The binder covers a patch of the Helicobacter pylori DUF3519 domain-containing protein where two helices lie beside short strands, one of them at the very start of the chain. Aliphatic side chains, a tyrosine and a histidine share this surface with polar and acidic groups.

The target's sequence is: MTIEKASNKELELLQDANFRHPEDVRASLDHDAISHILKRHGVNSVNVRNGEKPITYDDIANYRSFIYGADDIFVDNNHLIAFKQINGYAVVVEQAVNRKSELVLKTMYKSNGDYKDNNAYKKLQDTKPSKGQP

The starting design is a 64-residue minibinder: QKKMSDYDLNYAIILLIKAVISLPKDEKKAEEYLRQSLDILRKNGEYKEAEEFRKVYERQKRSQ

Here is the predicted structure of the unmutated complex.
Amino acid sequence: MTIEKASNKELELLQDANFRHPEDVRASLDHDAISHILKRHGVNSVNVRNGEKPITYDDIANYRSFIYGADDIFVDNNHLIAFKQINGYAVVVEQAVNRKSELVLKTMYKSNGDYKDNNAYKKLQDTKPSKGQP
Amino acid sequence: QKKMSDYDLNYAIILLIKAVISLPKDEKKAEEYLRQSLDILRKNGEYKEAEEFRKVYERQKRSQ
């Protein structure tokens, strides 16, 4: 389901990564993404039992706002990974662009501490990702 | 009353997201999306979830 047009920042990152028609890209999500996020990162999830802060309905309703206010966004292949630092944790939002020019929400979770200590962030630094603006 | 499926819950969540995103652009459309979201939950007897979704929307509306 289409949510909205991709932000100017997302379009710039996709253009820099040579996606053919970045101006046509729309943010989108489906039932699978919501089910995945609630199962893996919701209040009753294993990850929360192991110390993650839960993803709530407020967080899911705001997923675009975390992207708009992100401290860093990277492109890795067809994935955009956004990091938004909050006090004591960061929100990590991962999206993937598909062949239908949809930027589909894949996962969302809270990472304790500084976002630059997050494993996904470290992996992005060990490769040559397309850089997002701080 | 039937037990709500994961499909109906997820669809109500998608409508809540669309309601929140619509707020700064078209509040009338935002209210319509919220109403549709709440209707799904209430039709399935999920009145606590419906109240939670309404509270989420109101918090977002205050912070616009």

Every structure and outcome described here is computed, and none has been measured. At the start, the binder's helix 1 runs from target H31 and I34 across to target I3 and E4, while its helix 3 lies against target Y57, D58 and N62. Each round applies substitutions to the best design so far and is compared with it, and only an improvement is carried forward.

Round 1 makes E49L in helix 3, and the design scores level with the start. The glutamate lies against target Y57 and forms a hydrogen bond with it. Leucine keeps the nonpolar contact but cannot make the bond, which suggests that the bond adds little. E49 stays.

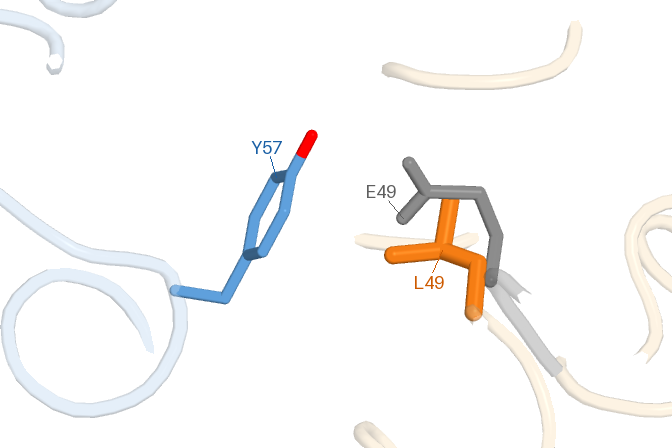
E49L beside target Y57, with the old side chain in gray, the new one in orange and the target in blue. Each close-up shows one of several predicted models, with close polar atoms joined by dashes; some don't hold up in repeat predictions, and the text doesn't count them.

Round 2 pairs N10Y with Q60E and scores far below the starting design. Binder N10 fits against target H31 and I34, hydrogen bonding to the H31 backbone and to S35, while binder Q60 bonds to target N62. The variant cannot be placed reliably on the target. Tyrosine may be too bulky, or glutamate may be repelled by target D58, but the two effects cannot be separated.

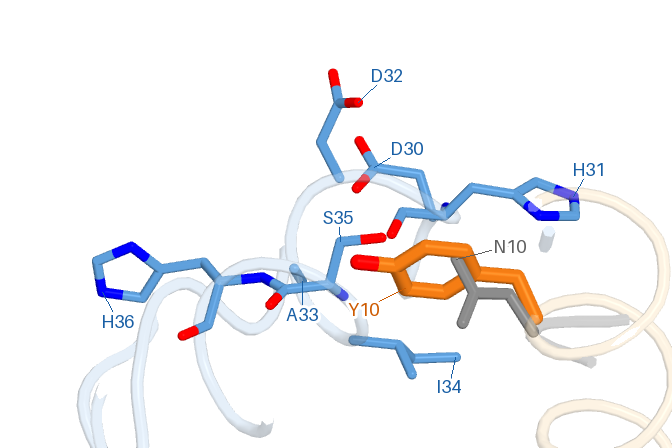
N10Y laid onto the earlier design's pose, with target residues D30 through H36.

With K18R, I21M and E49K, round 3 is predicted to bind far worse. Arginine still touches target M1 but lacks the lysine's hydrogen bond to the target T2 backbone. Methionine only grazes target I3 and E4, where isoleucine rests on both and on R64, and the new lysine remains against target Y57. The salt bridge from binder K25 to target E4 also goes, so the substitutions together seem to loosen the hold on the target's first strand.

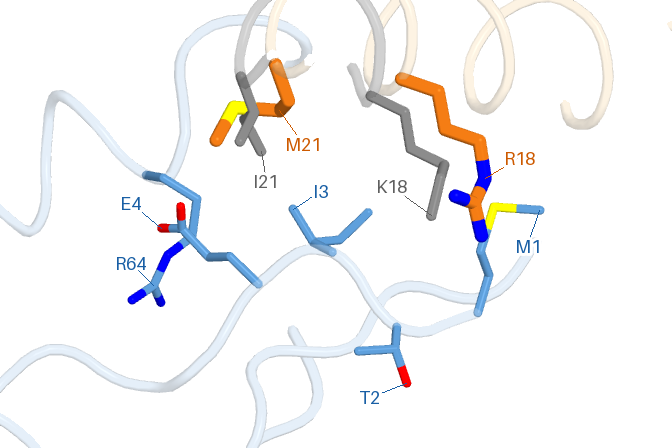
I21M and K18R near target M1, T2, I3, E4 and R64.

In round 4, K18Y is predicted to be tolerated, with no real change in standing. The ring touches target M1 and I34, and the bond to target T2 disappears. The binder shifts, bringing its I17 and V20 against target A61 while its Y7 and N10 leave target H31. Gains and losses may simply cancel, and K18 is retained.

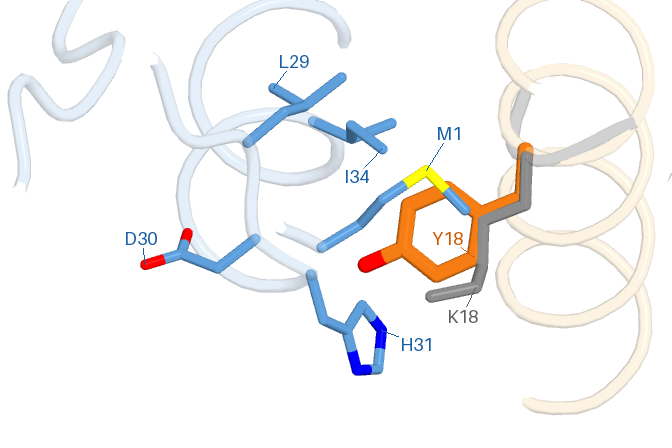
K18Y with the old binder laid onto the new pose, showing target M1, L29, D30, H31 and I34.

Round 5 introduces K25P and R59Q, and the modelled interaction gets weaker. The lysine pairs with target E4 and the arginine with target D58, whereas neither replacement holds a lasting contact. Losing these salt bridges is a plausible cause, although proline, which lacks a backbone NH, could also disturb the end of helix 1.

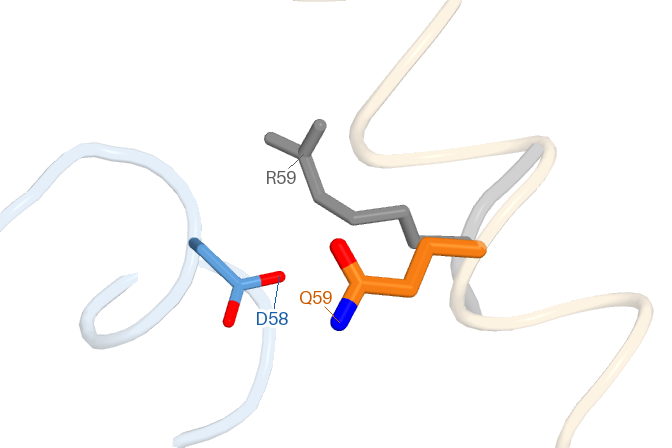
R59Q beside target D58.

The single substitution I13K, in round 6, is predicted to be severely damaging. Isoleucine sits against target I34 and Y57, spanning the two target helices, and with lysine there the prediction finds no convincing complex. Burying a charge among nonpolar side chains means stripping away its water without supplying a partner, which probably explains the loss.

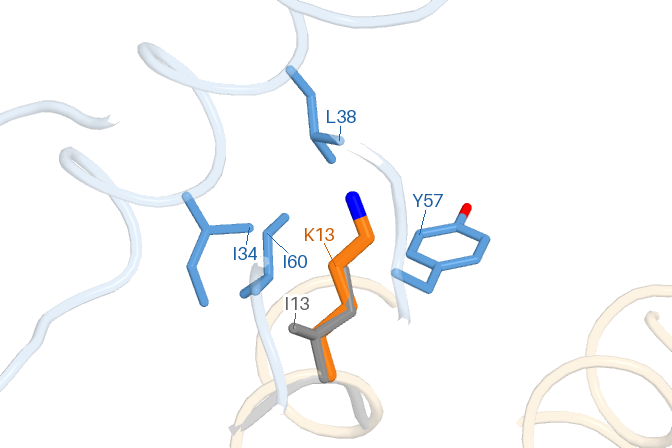
I13K laid onto the earlier design's pose, among target I34, L38, Y57 and I60.

Round 7 combines N10Q, E52L and F53H, and it underperforms badly in silico. No dependable docking emerges, so only the old contacts offer clues. Glutamine's extra carbon could misplace the amide that bonds to target H31 and S35. Binder E52 and F53 both lean on target Y57, and histidine would give that ring a more polar neighbour than phenylalanine does. Any of these could contribute.

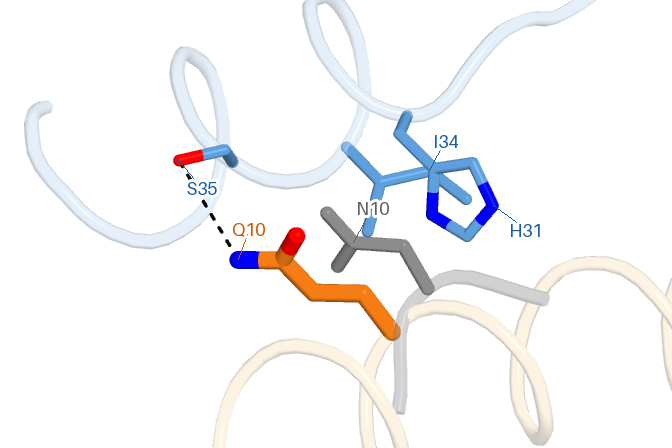
N10Q with target H31, I34 and S35.

N10I, K25R and R59A make up round 8, which scores below the starting design. Isoleucine touches target H31, I34 and S35 but cannot form the asparagine's hydrogen bonds. Arginine at binder position 25 preserves the salt bridge to target E4, while alanine at 59 gives up the one to target D58. The lost polar contacts are the likeliest causes.

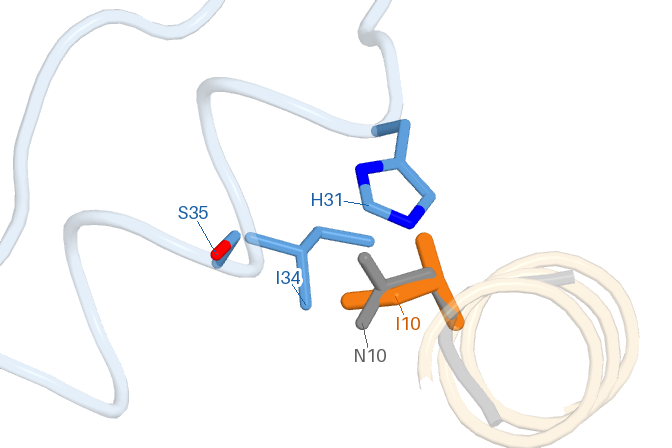
N10I against target H31, I34 and S35.

Round 9 tries N10K, E49D and R59Q, a set predicted to bind far worse. The new contacts are unknown because the binder's placement is uncertain. A long, charged side chain replaces the compact amide beside target I34, a shorter acid may fall short of target Y57, and glutamine has no charge to offer target D58.

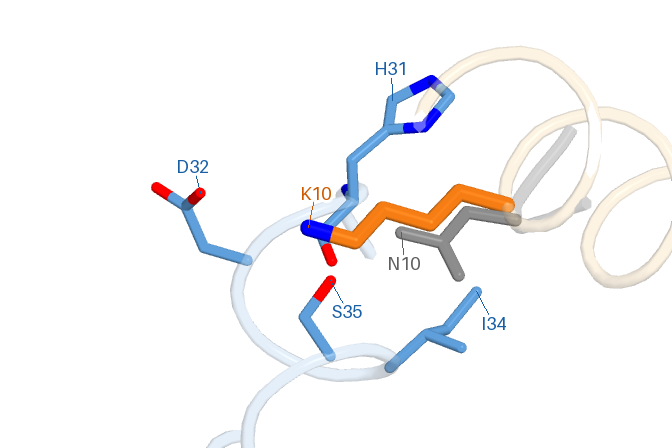
N10K laid onto the earlier design's pose, near target H31, D32, I34 and S35.

In round 10, R59F alone makes the modelled interaction weaker. The salt bridge to target D58 vanishes, and phenylalanine finds no stable partner. Helix 1 also loses contacts with target L29, Y63 and R64. Because nothing else is substituted, this is direct evidence that the arginine matters, probably through its charge, and its removal may have contributed in rounds 5, 8 and 9.

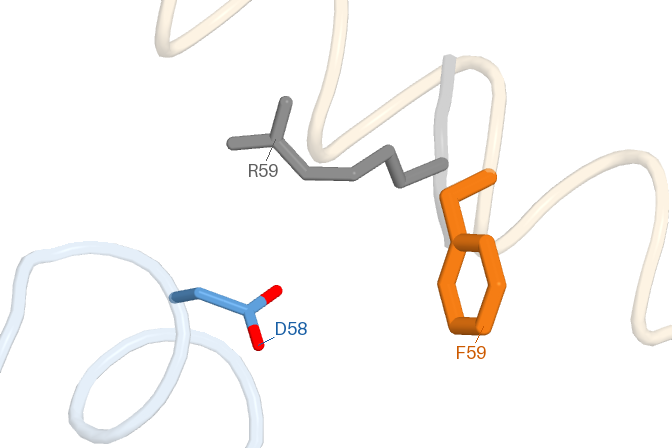
R59F next to target D58.

Round 11 brings Y7H, E52K and V56I, and it scores far below the start, which is still the best design so far. Before the changes, binder Y7 rests on target H31, binder E52 on target Y57, and binder V56 on target Y57 and D58. Lysine might be expected to relieve the repulsion between E52 and target D58, yet the variant has no trustworthy bound arrangement. The contacts do not reveal which substitution is responsible.

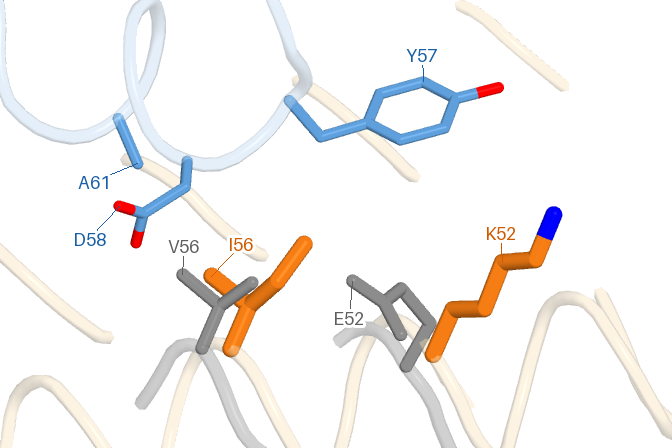
V56I and E52K with target Y57, D58 and A61.

Round 12 makes N10R, I21K and F53I, and predicted binding is much worse. Again the complex is too uncertain to read. Long cationic side chains replace the residues that fit against target H31 and I34 at one end of the site and target I3 at the other, while target Y57 loses an aromatic neighbour. Crowding at binder position 10 would fit the earlier rounds, but remains an inference.

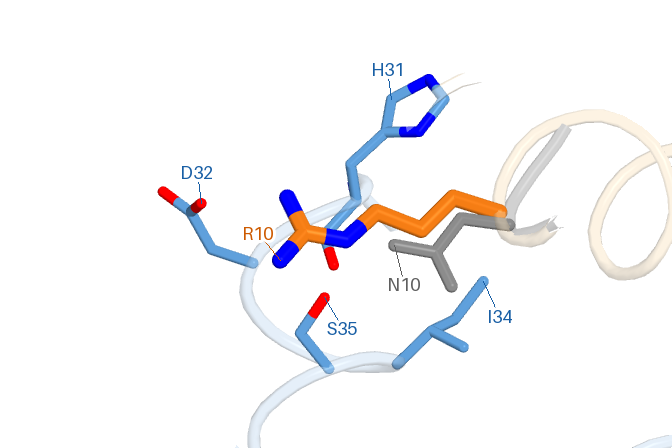
N10R laid onto the earlier design's pose, beside target H31, D32, I34 and S35.

Round 13 takes V56I by itself, and it outperforms the starting design in silico. Isoleucine touches target Y57 and D58 just as valine does, and its extra carbon may fill the space more fully. Binder L9 now reaches target Y57 and binder I17 reaches target A61, although binder K18 leaves target M1 and binder E49 loses its hydrogen bond. V56I is carried forward, and the loss in round 11 now points to Y7H, E52K or the combination.

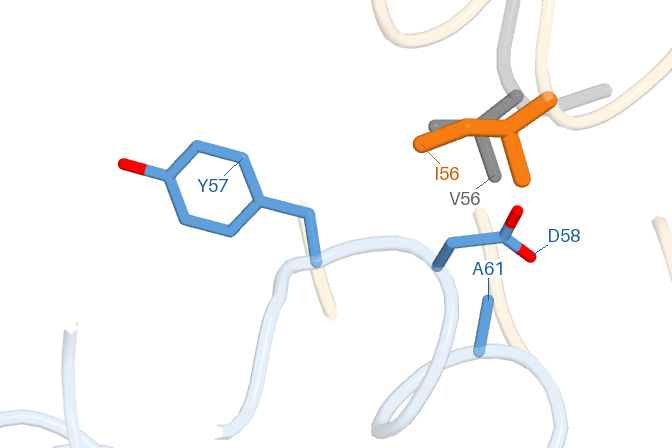
V56I against target Y57, D58 and A61.

Adding I13V and E52K in round 14 gives a design that scores far below the new best design so far. Valine still meets target I34 and Y57, but with less nonpolar bulk, and lysine abandons the glutamate's contact with Y57. Both could leave that tyrosine less well covered. E52K has now appeared in two large losses, though never alone.

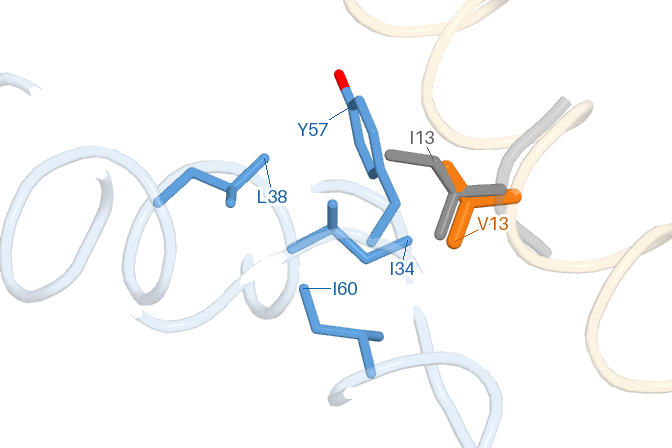
I13V among target I34, L38, Y57 and I60.

Round 15 applies N10A, Y11E and Q60H, and the modelled interaction gets stronger. Alanine stays against target H31 and I34 without the asparagine's hydrogen bonds. Binder position 11 trades contact with target M1 for a hydrogen bond to H31, and binder position 60 switches its bond from target N62 to D58. Elsewhere, binder D6 pairs with target K39, and binder L9 and I13 gain target L38 and I60 respectively, while some contact with the first strand is lost. The small alanine may let helix 1 settle closer, but the credit belongs to the set, and all three are kept.

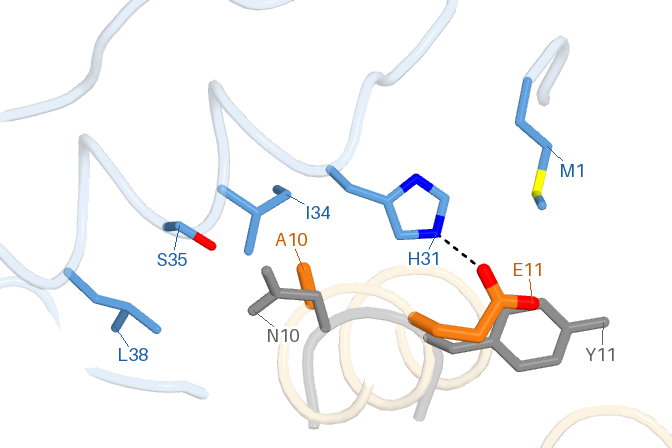
N10A and Y11E with target M1, H31, I34, S35 and L38.

L16I, in round 16, is predicted to bind worse than this updated design. Leucine rests on target A61, which isoleucine hardly reaches, and the bond from binder H60 to target D58 is lost too. The two side chains are isomers, so shape seems to be the issue: isoleucine branches nearer the backbone and puts less bulk at its tip.

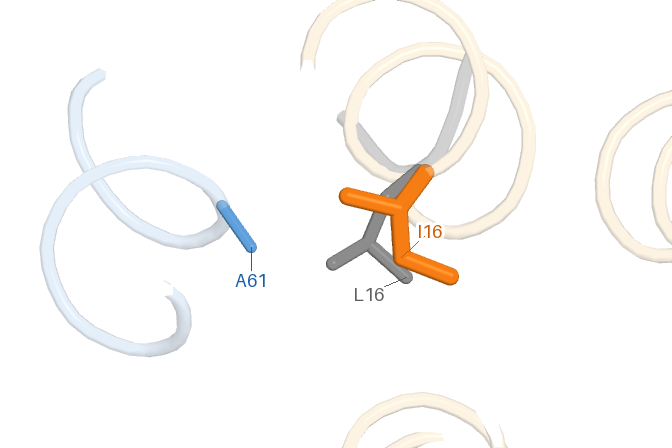
L16I beside target A61.

Round 17 tests Y7I, which underperforms the best design so far in silico. Tyrosine lies against target H31, whereas isoleucine only brushes it, and no other contact changes. A long, flat ring appears to suit the histidine better than a short, branched side chain.

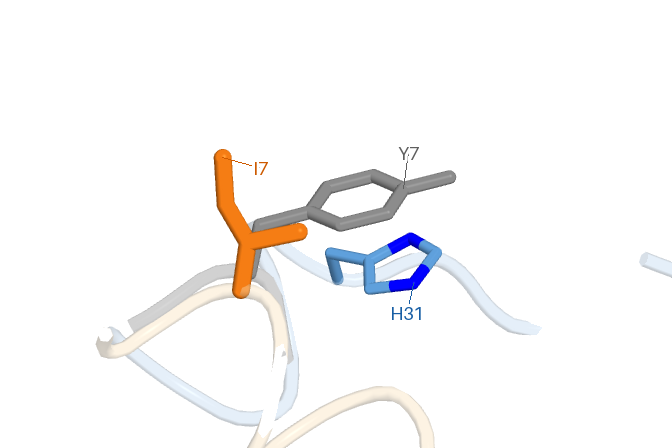
Y7I next to target H31.

In round 18, I17A and I21Q together are predicted to be advantageous. Alanine gives up the isoleucine's contacts with target L29, I60 and Y63 and sits on target A61. Glutamine stays against target I3 and E4 and adds a hydrogen bond to E4. Binder K18 regains its bond to the target T2 backbone and binder I14 reaches target D30, though the salt bridge to target K39 goes. Less bulk may let this end of helix 1 make better polar contacts, but neither substitution is tested alone. Both are kept.

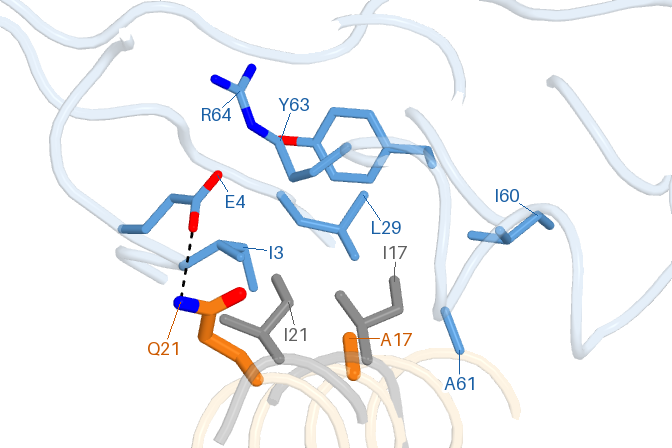
I17A and I21Q with target I3, E4, L29, I60, A61, Y63 and R64.

The round 18 design is the best overall, carrying N10A, Y11E, I17A, I21Q, V56I and Q60H. It scores far above the start, and its interface is predicted with confidence.

Its sequence is: QKKMSDYDLAEAIILLAKAVQSLPKDEKKAEEYLRQSLDILRKNGEYKEAEEFRKIYERHKRSQ

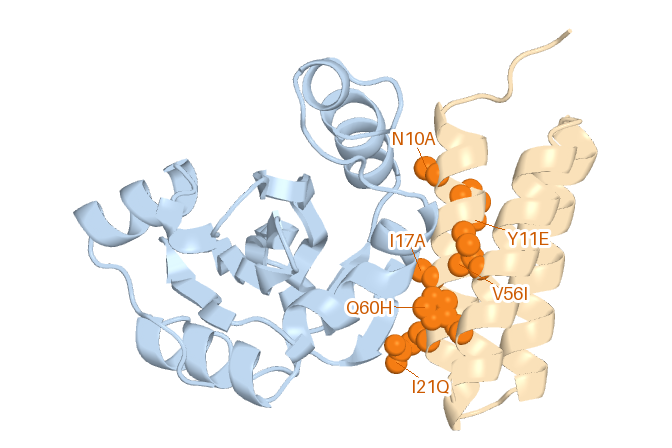
The whole final complex, with the target in pale blue, the binder in pale orange and the side chains that differ from the start as orange spheres.

The predictions favor a binder with a nonpolar centre over target I34 and Y57. Binder I13 spans the two, with I14 alongside on I34 and with L9, F53 and I56 around Y57. Isoleucine does better than valine at binder position 56. Nearby, the models prefer leucine to isoleucine at 16, facing target A61, and tyrosine to isoleucine at 7, facing target H31. Alanine at binder positions 10 and 17 belongs to improved combinations, suggesting that small side chains suit those places.

Around this centre, the predictions favor polar partners: binder R59 and H60 for target D58, binder E11 for target H31, and binder Q21 for target E4. Of these, only the arginine is supported by a single substitution. There is some freedom at binder positions 18 and 49, which accept tyrosine and leucine respectively. The clearest things to avoid are lysine at binder position 13 and loss of the arginine at 59. Side chains larger than asparagine at 10 and lysine at 52 also look unfavorable, although that evidence comes entirely from combined substitutions.